A binder at this site faces a mostly helical surface crowded with charges of both signs, with only a few small hydrophobic side chains among them. Covering such a surface strips water from charged groups, a cost that has to be repaid through salt bridges, hydrogen bonds and close nonpolar fit.

The target is a bacterial nucleotidyltransferase: MKSDIAYALEKLKDAVERLKEGVAAAGSGLEKDGVIQRFEFSFELMWKAGKLILEDKGIIAANPKDVLKGMFRQGWLKNENGALDMLEDRNKMAHVYSRKAAEVIYVRIKESHADYIEQAYKSLNSAVKEDK

The starting binder is a nanobody of 116 residues: QVQLQESGGGLVQAGGSLRLSCVASGRTFSGDAMVWFRQAPGKERKFVAAIVDDLIFLAESVKGRFTISRDNAKNTVHLQMNSLKPEDTAVYYCHSGKFGSRPEYWGKGTQVTVSS

This is the structural model for those sequences.
């Protein structure tokens, strides 16, 4: 395993653990904001780790959407729609101007996104270990 | 006291349409995020659509087919489902919550069955 891929996966593992912990514990608005930030960070680490692994296989993807589609084609993601849903929520956060919109994103993180990123980490980690 | 009641489910053939409604009672929900979820048998619950004021969220799997709208005068949210597919078969739940300040509310659900 190349050192930059190993580092990316280690960072992603830690981020997933913190995200899941936040989802399990959050109750206040401030705590929910923290979960949203952990989601943003974890999602960024997920697709960037996937990008590094794709590049190691000779597959170049220029933007997050193409990286996610490439990761899906490799069998590292459980479904394409779930990944695109996360990308949409991440993009909306760049323009979030409303506490109410943050509430919808929090619900999607709690109900789907946190578990999705965890499963993606496990799949990426397994794929890299099997390619020794 | 506070209740969400879904209606409009049923059996429809693939390619057909249904319109779901969620009526809130006990208080006005005009300031809330109103969300539709669905759950197929043996599967985890999935986000479908949400409306917050004029801001609309749609799951990628339903974009171009489903539309969400709100009638604040009737305290009602609608989900228009067009071009239905067998994979849309599920119990559809209405959900209401306000970030950080109110309890979450869930309806009992309405069954949608899409036959091939």
């Amino acid at each position: 395993m190349k050192s930059d891929i190993a580092y990316a996966l280690e960072k992603l593992k830690d981020a997933v653990e913190r995200l899941k912990e936040g989802v399990a514990a959050a109750g206040s608005g401030l705590e929910k904001d923290g979960v949203i930030q952990r989601f943003e960070f974890s999602f960024e680490l997920m697709w960037k780790a996937g990008k590094l692994i794709l590049e190691d296989k000779g597959i170049i993807a220029a933007n997050p959407k193409d990286v996610l589609k490439g990761m899906f084609r490799q069998g590292w993601l459980k479904n394409e729609n779930g990944a695109l849903d996360m990308l949409e929520d991440r993009n909306k956060m760049a323009h979030v101007y409303s506490r109410k919109a943050a509430e919808v994103i929090y619900v999607r993180i709690k109900e789907s996104h946190a578990d999705y990123i965890e499963q993606a980490y496990k799949s990426l980690n397994s794929a890299v270990k099997e390619d020794k | 006291q506070v209740q969400l009641q879904e209606s409009g489910g049923g059996l429809v053939q693939a390619g057909g349409s249904l319109r779901l409604s969620c009526v809130a009672s006990g208080r006005t929900f005009s300031g809330d995020a109103m969300v539709w979820f669905r759950q197929a048998p043996g599967k985890e619950r999935k986000f479908v659509a949400a409306i917050v004021d004029d801001l609309i969220f749609l799951a990628e799997s339903v974009k171009g087919r489903f539309t969400i709208s709100r009638d604040n005068a009737k305290n009602t949210v609608h989900l228009q489902m067009n071009s239905l597919k067998p994979e849309d078969t599920a119990v559809y739940y209405c959900h209401s919550g306000k970030f950080g300040s109110r309890p979450e509310y869930w309806g009992k659900g309405t069954q949608v069955t899409v036959s091939s």

None of these binders has been made or tested; all structures and outcomes are computed. Numbering runs sequentially along each chain, without an antibody scheme, and CDR1 to CDR3 are the nanobody's variable loops. Replacements are always in the binder, and target residues are identified as such.

## Step 1: Positions 55, 56 and 99

With Leu55Phe, Ile56Tyr and Phe99Lys in place, predicted binding is far weaker than for the starting design, which we keep. In the original CDR2, Leu55 rests against target Ala101 and Ile56 grazes target Lys92, while Phe99 in CDR3 lies against target Arg99 and Glu103. The variant has no reliable modelled placement, so its contacts are unknown. Two new rings may crowd CDR2, or the lysine may be repelled by target Arg99.

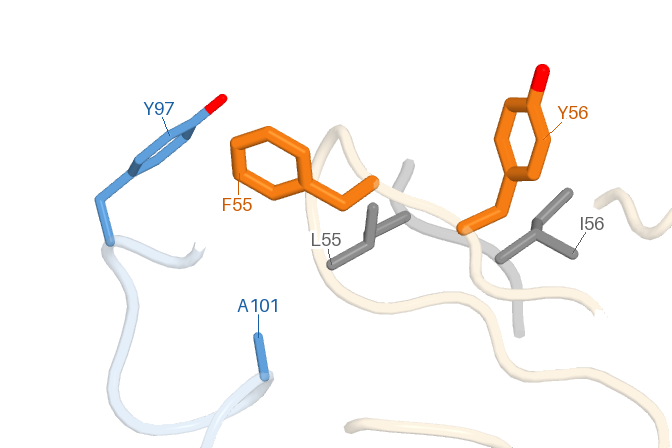
Leu55Phe and Ile56Tyr with target Tyr97 and Ala101; in the close-ups, old side chains are gray, new ones orange and target residues blue. The close-ups each come from a single predicted structure, whose polar contacts are dashed; the text follows the consensus of the predictions, so the two can differ.

## Step 2: Positions 57, 98 and 99

What Phe57Met, Lys98Leu and Phe99Gln do together is reduce predicted binding, so the starting design stays. Phe57 in CDR2 covers target Lys92, Ala101 and Val104, and Lys98 in CDR3 just reaches target Glu103. Again the complex cannot be modelled with confidence. Trading two flat rings for flexible chains plausibly sacrifices nonpolar fit, though the lost positive charge could also matter.

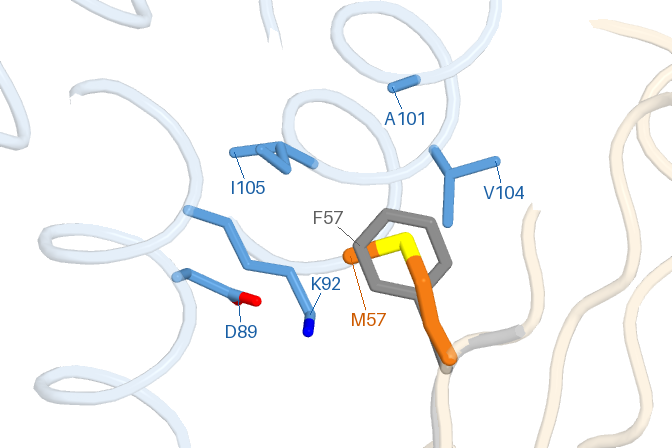
Phe57Met with target Asp89, Lys92, Ala101, Val104 and Ile105.

## Step 3: Position 31

The Gly31Asp variant is predicted to be a stronger binder and becomes the best design so far. This CDR1 position only brushes target Lys100, both before and after, so the contacts do not explain the gain. A carboxylate can attract a lysine without forming a close salt bridge, and aspartate also restricts a backbone that glycine leaves flexible. Either could contribute.

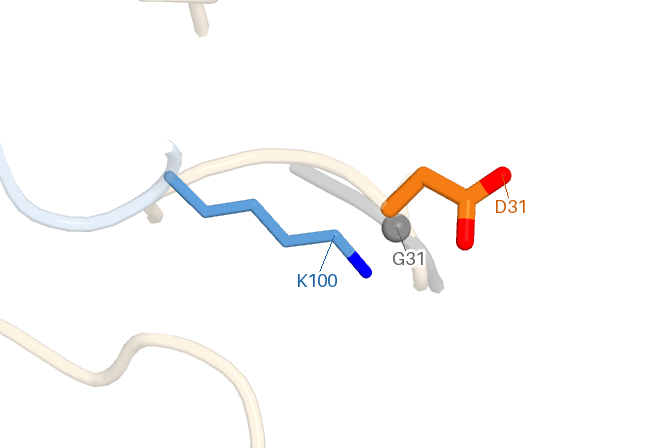
Gly31Asp near target Lys100, with the old binder laid onto the new pose.

## Step 4: Positions 33 and 99

Given Ala33Tyr and Phe99Leu, the binder is computed to outperform the best design so far, and both replacements carry forward. Ala33 in CDR1 hardly reaches target Lys100 and Val104, whereas tyrosine lies against both and against target Glu103. Position 99 switches from target Glu103 to Lys100, and binder Val52 loses contact with target Ala101. Long charged side chains have nonpolar stems that a ring or a leucine can cover, which may help here, but neither replacement can be credited alone.

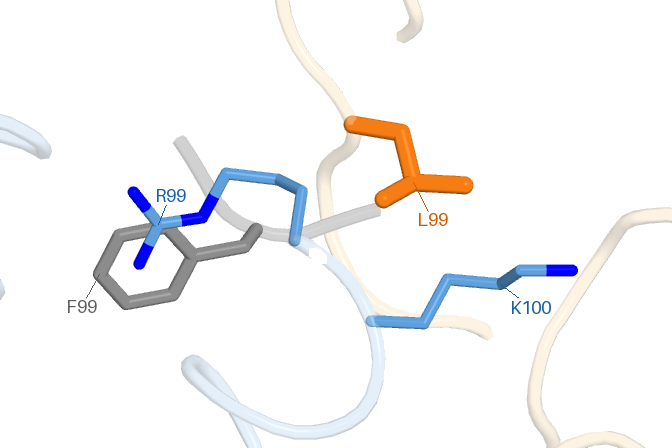
Phe99Leu with target Arg99 and Lys100, the old binder laid onto the new pose.

## Step 5: Positions 33, 57 and 99

With Tyr33Arg, Phe57Trp and Leu99Trp, expected binding is much weaker than for the best design so far, and we discard them. Beforehand, Phe57 is nestled among target Asp89, Lys92, Val104, Ile105 and Arg108, while Tyr33 and Leu99 both touch target Lys100. No trustworthy pose emerges afterward. Tryptophan may be too large for these spaces, and arginine would bring a like charge toward that lysine.

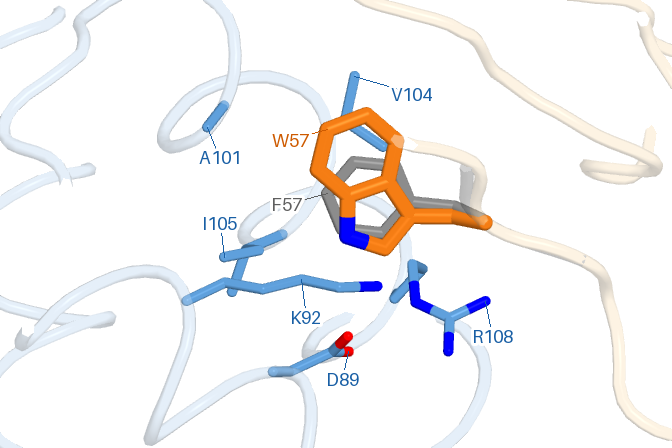
Phe57Trp with target Asp89, Lys92, Ala101, Val104, Ile105 and Arg108, the variant laid onto the earlier design's pose.

## Step 6: Position 31

What Asp31Gly does is sharply reduce predicted binding, so aspartate stays. In the current design Asp31 has a backbone hydrogen bond with target Lys100, which fades to a glancing contact with glycine. Steps 3 and 6 each change only this residue, and both favor aspartate. Since step 3 gains without that bond, charge or loop shape is the more consistent explanation.

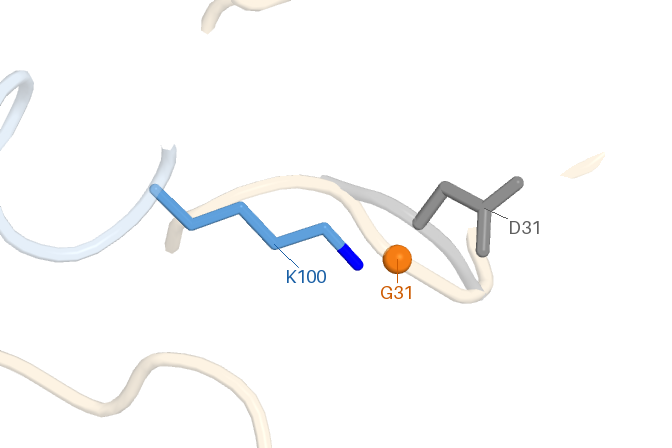
Asp31Gly near target Lys100, with the old binder laid onto the new pose.

## Step 7: Positions 29, 33 and 58

The variant carrying Phe29Ile, Tyr33Ala and Leu58Tyr is about level with the best design so far in predicted binding, and is not adopted. Position 29 in CDR1 makes no lasting target contact in either form. Position 58 in CDR2 keeps its backbone hydrogen bond with target Arg108. Alanine at 33 gives up the ring's packing against target Lys100, Glu103 and Val104, while binder Leu99 gains contact with that glutamate. The tyrosine at 33 thus looks dispensable, at least alongside these other changes.

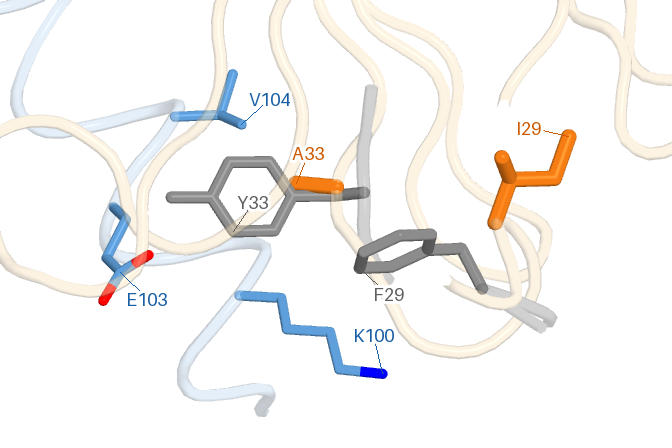
Tyr33Ala and Phe29Ile, with target Lys100, Glu103 and Val104.

## Step 8: Positions 29, 33 and 101

Carrying Phe29Ile, Tyr33Ala and Ser101Gly, the binder is predicted to outperform the best design so far and takes its place. Neither position 29 nor position 101 in CDR3 steadily touches the target, before or after, and Ala33 only skims target Lys100 and Val104. The gains appear elsewhere. Binder Leu99 leaves target Lys100 to lie against target Glu103, with a backbone hydrogen bond to it, and binder Phe57 picks up target Ala101.

Glycine may let CDR3 bend into a better fit. However, this variant differs from step 7 at both 58 and 101, so its role is not isolated.

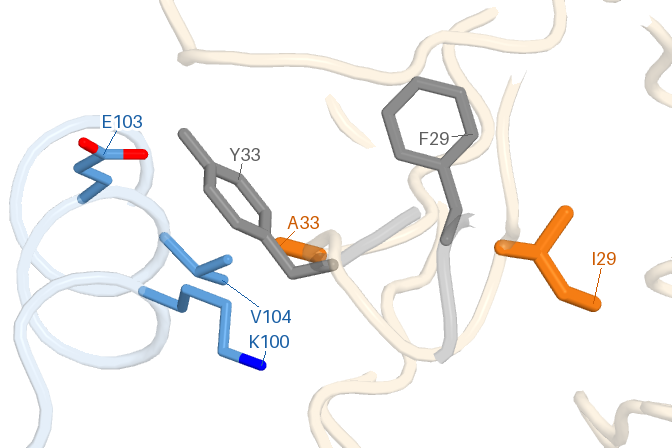
Tyr33Ala and Phe29Ile, with target Lys100, Glu103 and Val104.

## Step 9: Positions 31, 98 and 99

With Asp31Gly, Lys98His and Leu99Phe in place, modelled binding falls far below the best design so far, which stands. Position 31 loses its light touch on target Lys100, and histidine, like lysine, only grazes target Glu103. Phenylalanine at 99 keeps the packing and hydrogen bond with target Glu103 but exchanges target Val104 for Lys32 and Val107. Binder Val52 also regains target Ala101. The interface still looks well furnished, and step 6 suggests that losing Asp31 could account for much of the decline.

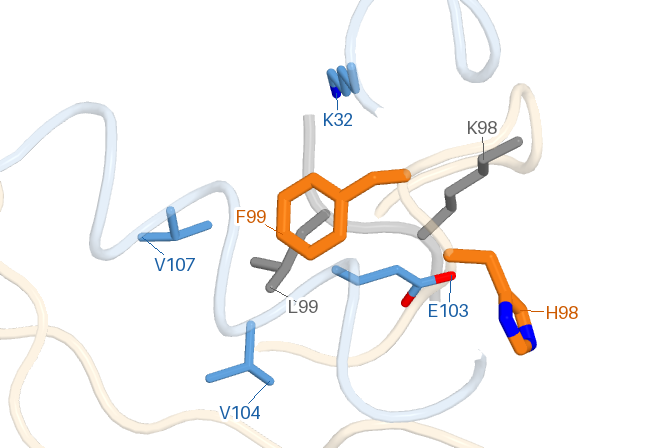
Leu99Phe and Lys98His with target Lys32, Glu103, Val104 and Val107, the old binder laid onto the new pose.

## Step 10: Positions 28, 98 and 99

What Thr28Ser, Lys98Arg and Leu99Phe do is greatly reduce expected binding, and none is kept. Position 28 in CDR1 stays clear of the target, and arginine at 98 loses the slight contact with target Glu103. Phenylalanine at 99 settles against target Arg99 and Lys100, abandoning leucine's hold on target Glu103 and Val104. Asp31 is intact here, so suspicion falls mainly on the CDR3 pair. Even a replacement that conserves charge or hydrophobicity changes shape.

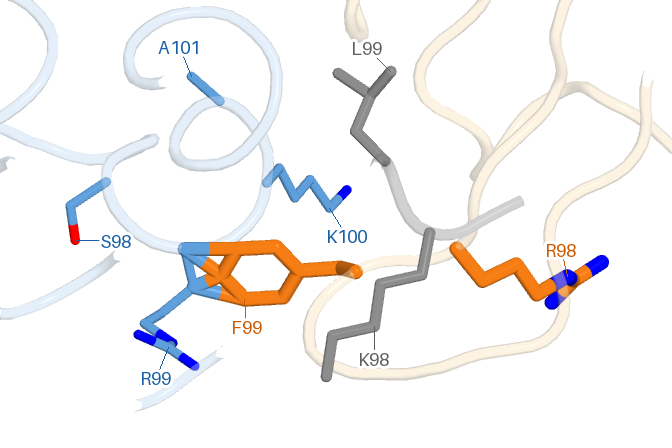
Leu99Phe and Lys98Arg with target Ser98, Arg99, Lys100 and Ala101, the old binder laid onto the new pose.

## Step 11: Position 32

The Asp32Gly variant is a weaker binder by prediction, so we retain Asp32. This CDR1 aspartate sits at the fringe of target Lys100; glycine loses that contact, while binder Val52 gains one with target Ala101. The result echoes position 31, suggesting that negative charge near this lysine helps, although glycine could also loosen the loop.

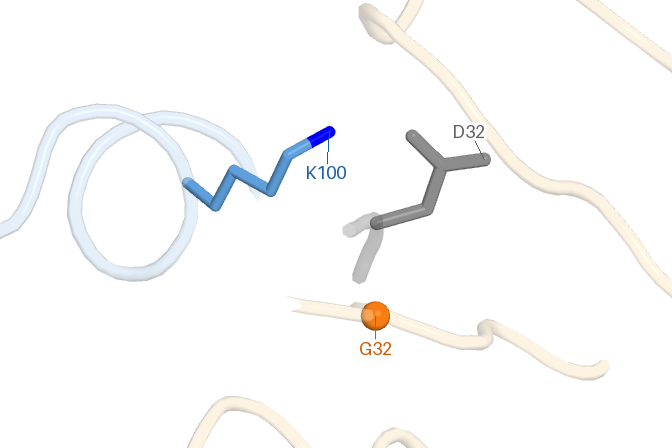
Asp32Gly near target Lys100.

## Step 12: Positions 32, 53 and 55

With Asp32Ser, Asp53Trp and Leu55Gln, the binder is computed to underperform the best design so far by a wide margin, and is set aside. Asp53 in CDR2 normally forms a salt bridge with target Lys100, with Asp32 nearby, and Leu55 leans on target Lys92. The variant's position on the target is unresolved. Removing two carboxylates around one lysine is a likely cause, though the added bulk at 53 and polarity at 55 may contribute.

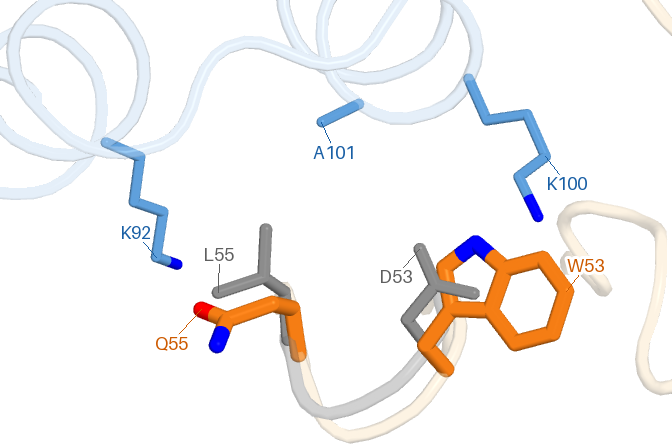
Asp53Trp and Leu55Gln with target Lys92, Lys100 and Ala101, the variant laid onto the earlier design's pose.

## Step 13: Positions 50, 56 and 59

With Ala50Ile, Ile56Trp and Ala59Asp in CDR2, predicted binding is far weaker, leaving the best design so far unchanged. Ala50 fits against target Val104, Ile56 has a backbone hydrogen bond with target Lys92, and Ala59 lightly meets target Arg108. No dependable complex results for the variant. An alanine already in contact may have little room to grow, and crowding could outweigh any attraction between the new aspartate and the arginine.

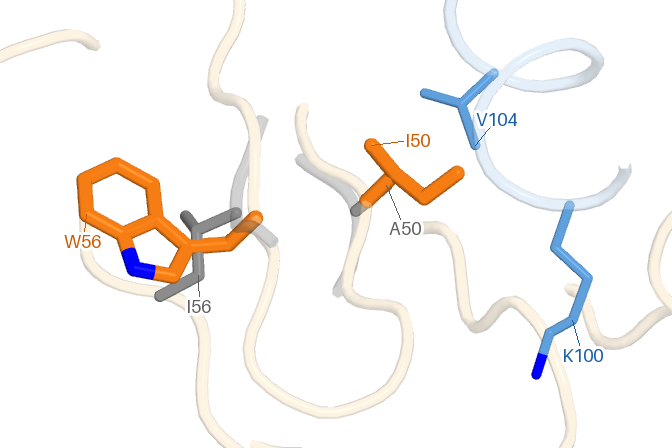
Ala50Ile and Ile56Trp with target Lys100 and Val104, the variant laid onto the earlier design's pose.

## Step 14: Positions 31, 58 and 99

What Asp31Gly, Leu58Tyr and Leu99Phe do is cut predicted binding steeply, so they are dropped. Tyrosine at 58 preserves the backbone hydrogen bond with target Arg108. Phenylalanine at 99 touches target Arg99 and Glu103 but lacks leucine's hydrogen bond and its contact with target Val104, and binder Phe57 loses target Ala101. Gly31 actually gains a backbone hydrogen bond with target Lys100, further evidence that this bond is not what makes aspartate useful.

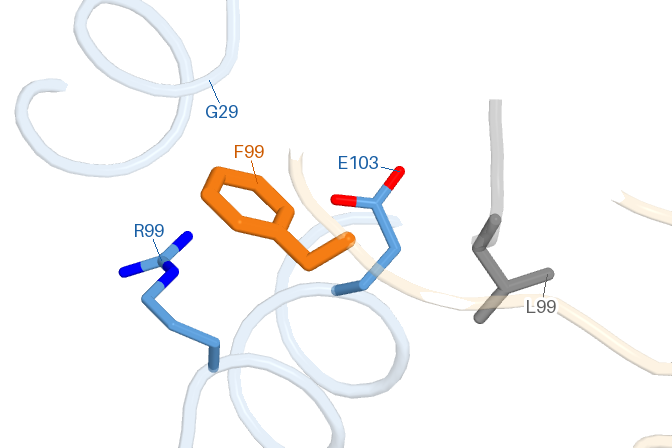
Leu99Phe with target Gly29, Arg99 and Glu103, the old binder laid onto the new pose.

## Step 15: Positions 53 and 58

The variant with Asp53Arg and Leu58Pro is expected to be a far weaker binder than the best design so far, and is not kept. The salt bridge with target Lys100 disappears, arginine finds no stable partner on the target, and the binder shifts. Proline retains the backbone hydrogen bond with target Arg108. Charge reversal is therefore the likelier culprit, though proline may also distort CDR2.

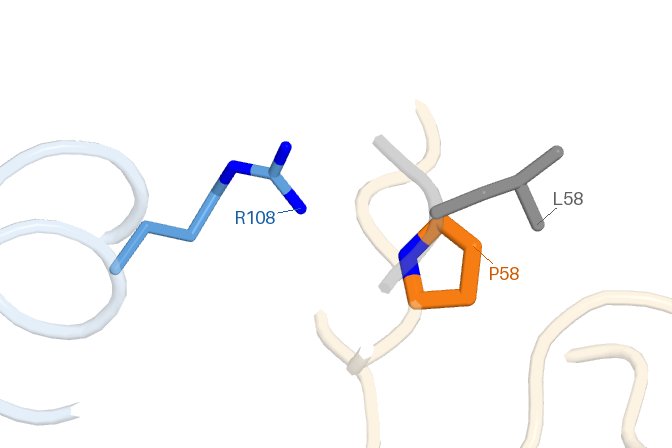
Leu58Pro with target Arg108.

## What this target wants

The best design overall comes from step 8 and differs from the start by Phe29Ile, Gly31Asp, Phe99Leu and Ser101Gly. Its interface is confidently modelled, and its predicted binding is far stronger than the starting design's.

Its sequence is: QVQLQESGGGLVQAGGSLRLSCVASGRTISDDAMVWFRQAPGKERKFVAAIVDDLIFLAESVKGRFTISRDNAKNTVHLQMNSLKPEDTAVYYCHSGKLGGRPEYWGKGTQVTVSS

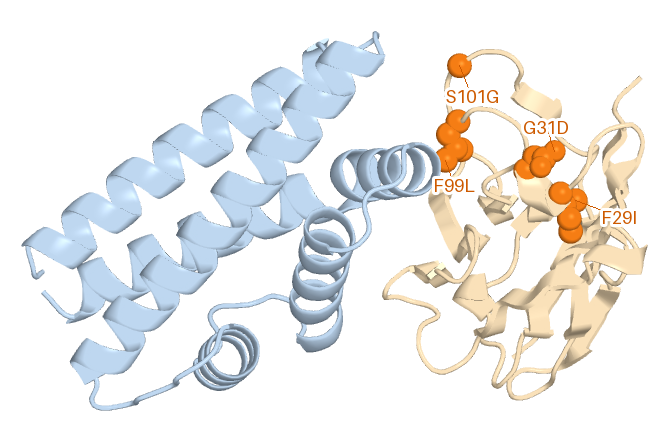
The whole final complex, with the target pale blue, the binder pale orange and side chains that differ from the start as orange spheres.

The predictions favor acidic side chains around target Lys100. Binder Asp53 supplies the salt bridge, with Val52 alongside, and Asp31 and Asp32 are each supported by single replacements despite their slight contacts.

They also favor a closely fitted nonpolar surface over target Val104, formed by binder Phe47, Ala50, Phe57 and Leu99. Phe57 extends to target Lys92, Ala101, Ile105 and Arg108, and Leu99 also engages target Glu103. Binder Leu55 covers target Lys92, and backbone hydrogen bonds join Ile56 to that lysine and Leu58 to target Arg108.

The framework contributes too, although these positions are never varied. Binder Phe47 reaches target Val107 and Arg108 and has a backbone hydrogen bond with target Glu111, while binder Lys63 forms salt bridges with target Asp85 and Glu88.

The clearest thing to avoid is removing negative charge near target Lys100. The predictions also lean against positive charge there, bulkier residues at 50 and 55 to 57, and aromatic rings at 99, though these cautions rest on combined replacements. They favor small or moderate side chains that fit, with Ala33 sufficient and Gly101 possibly helping CDR3 settle.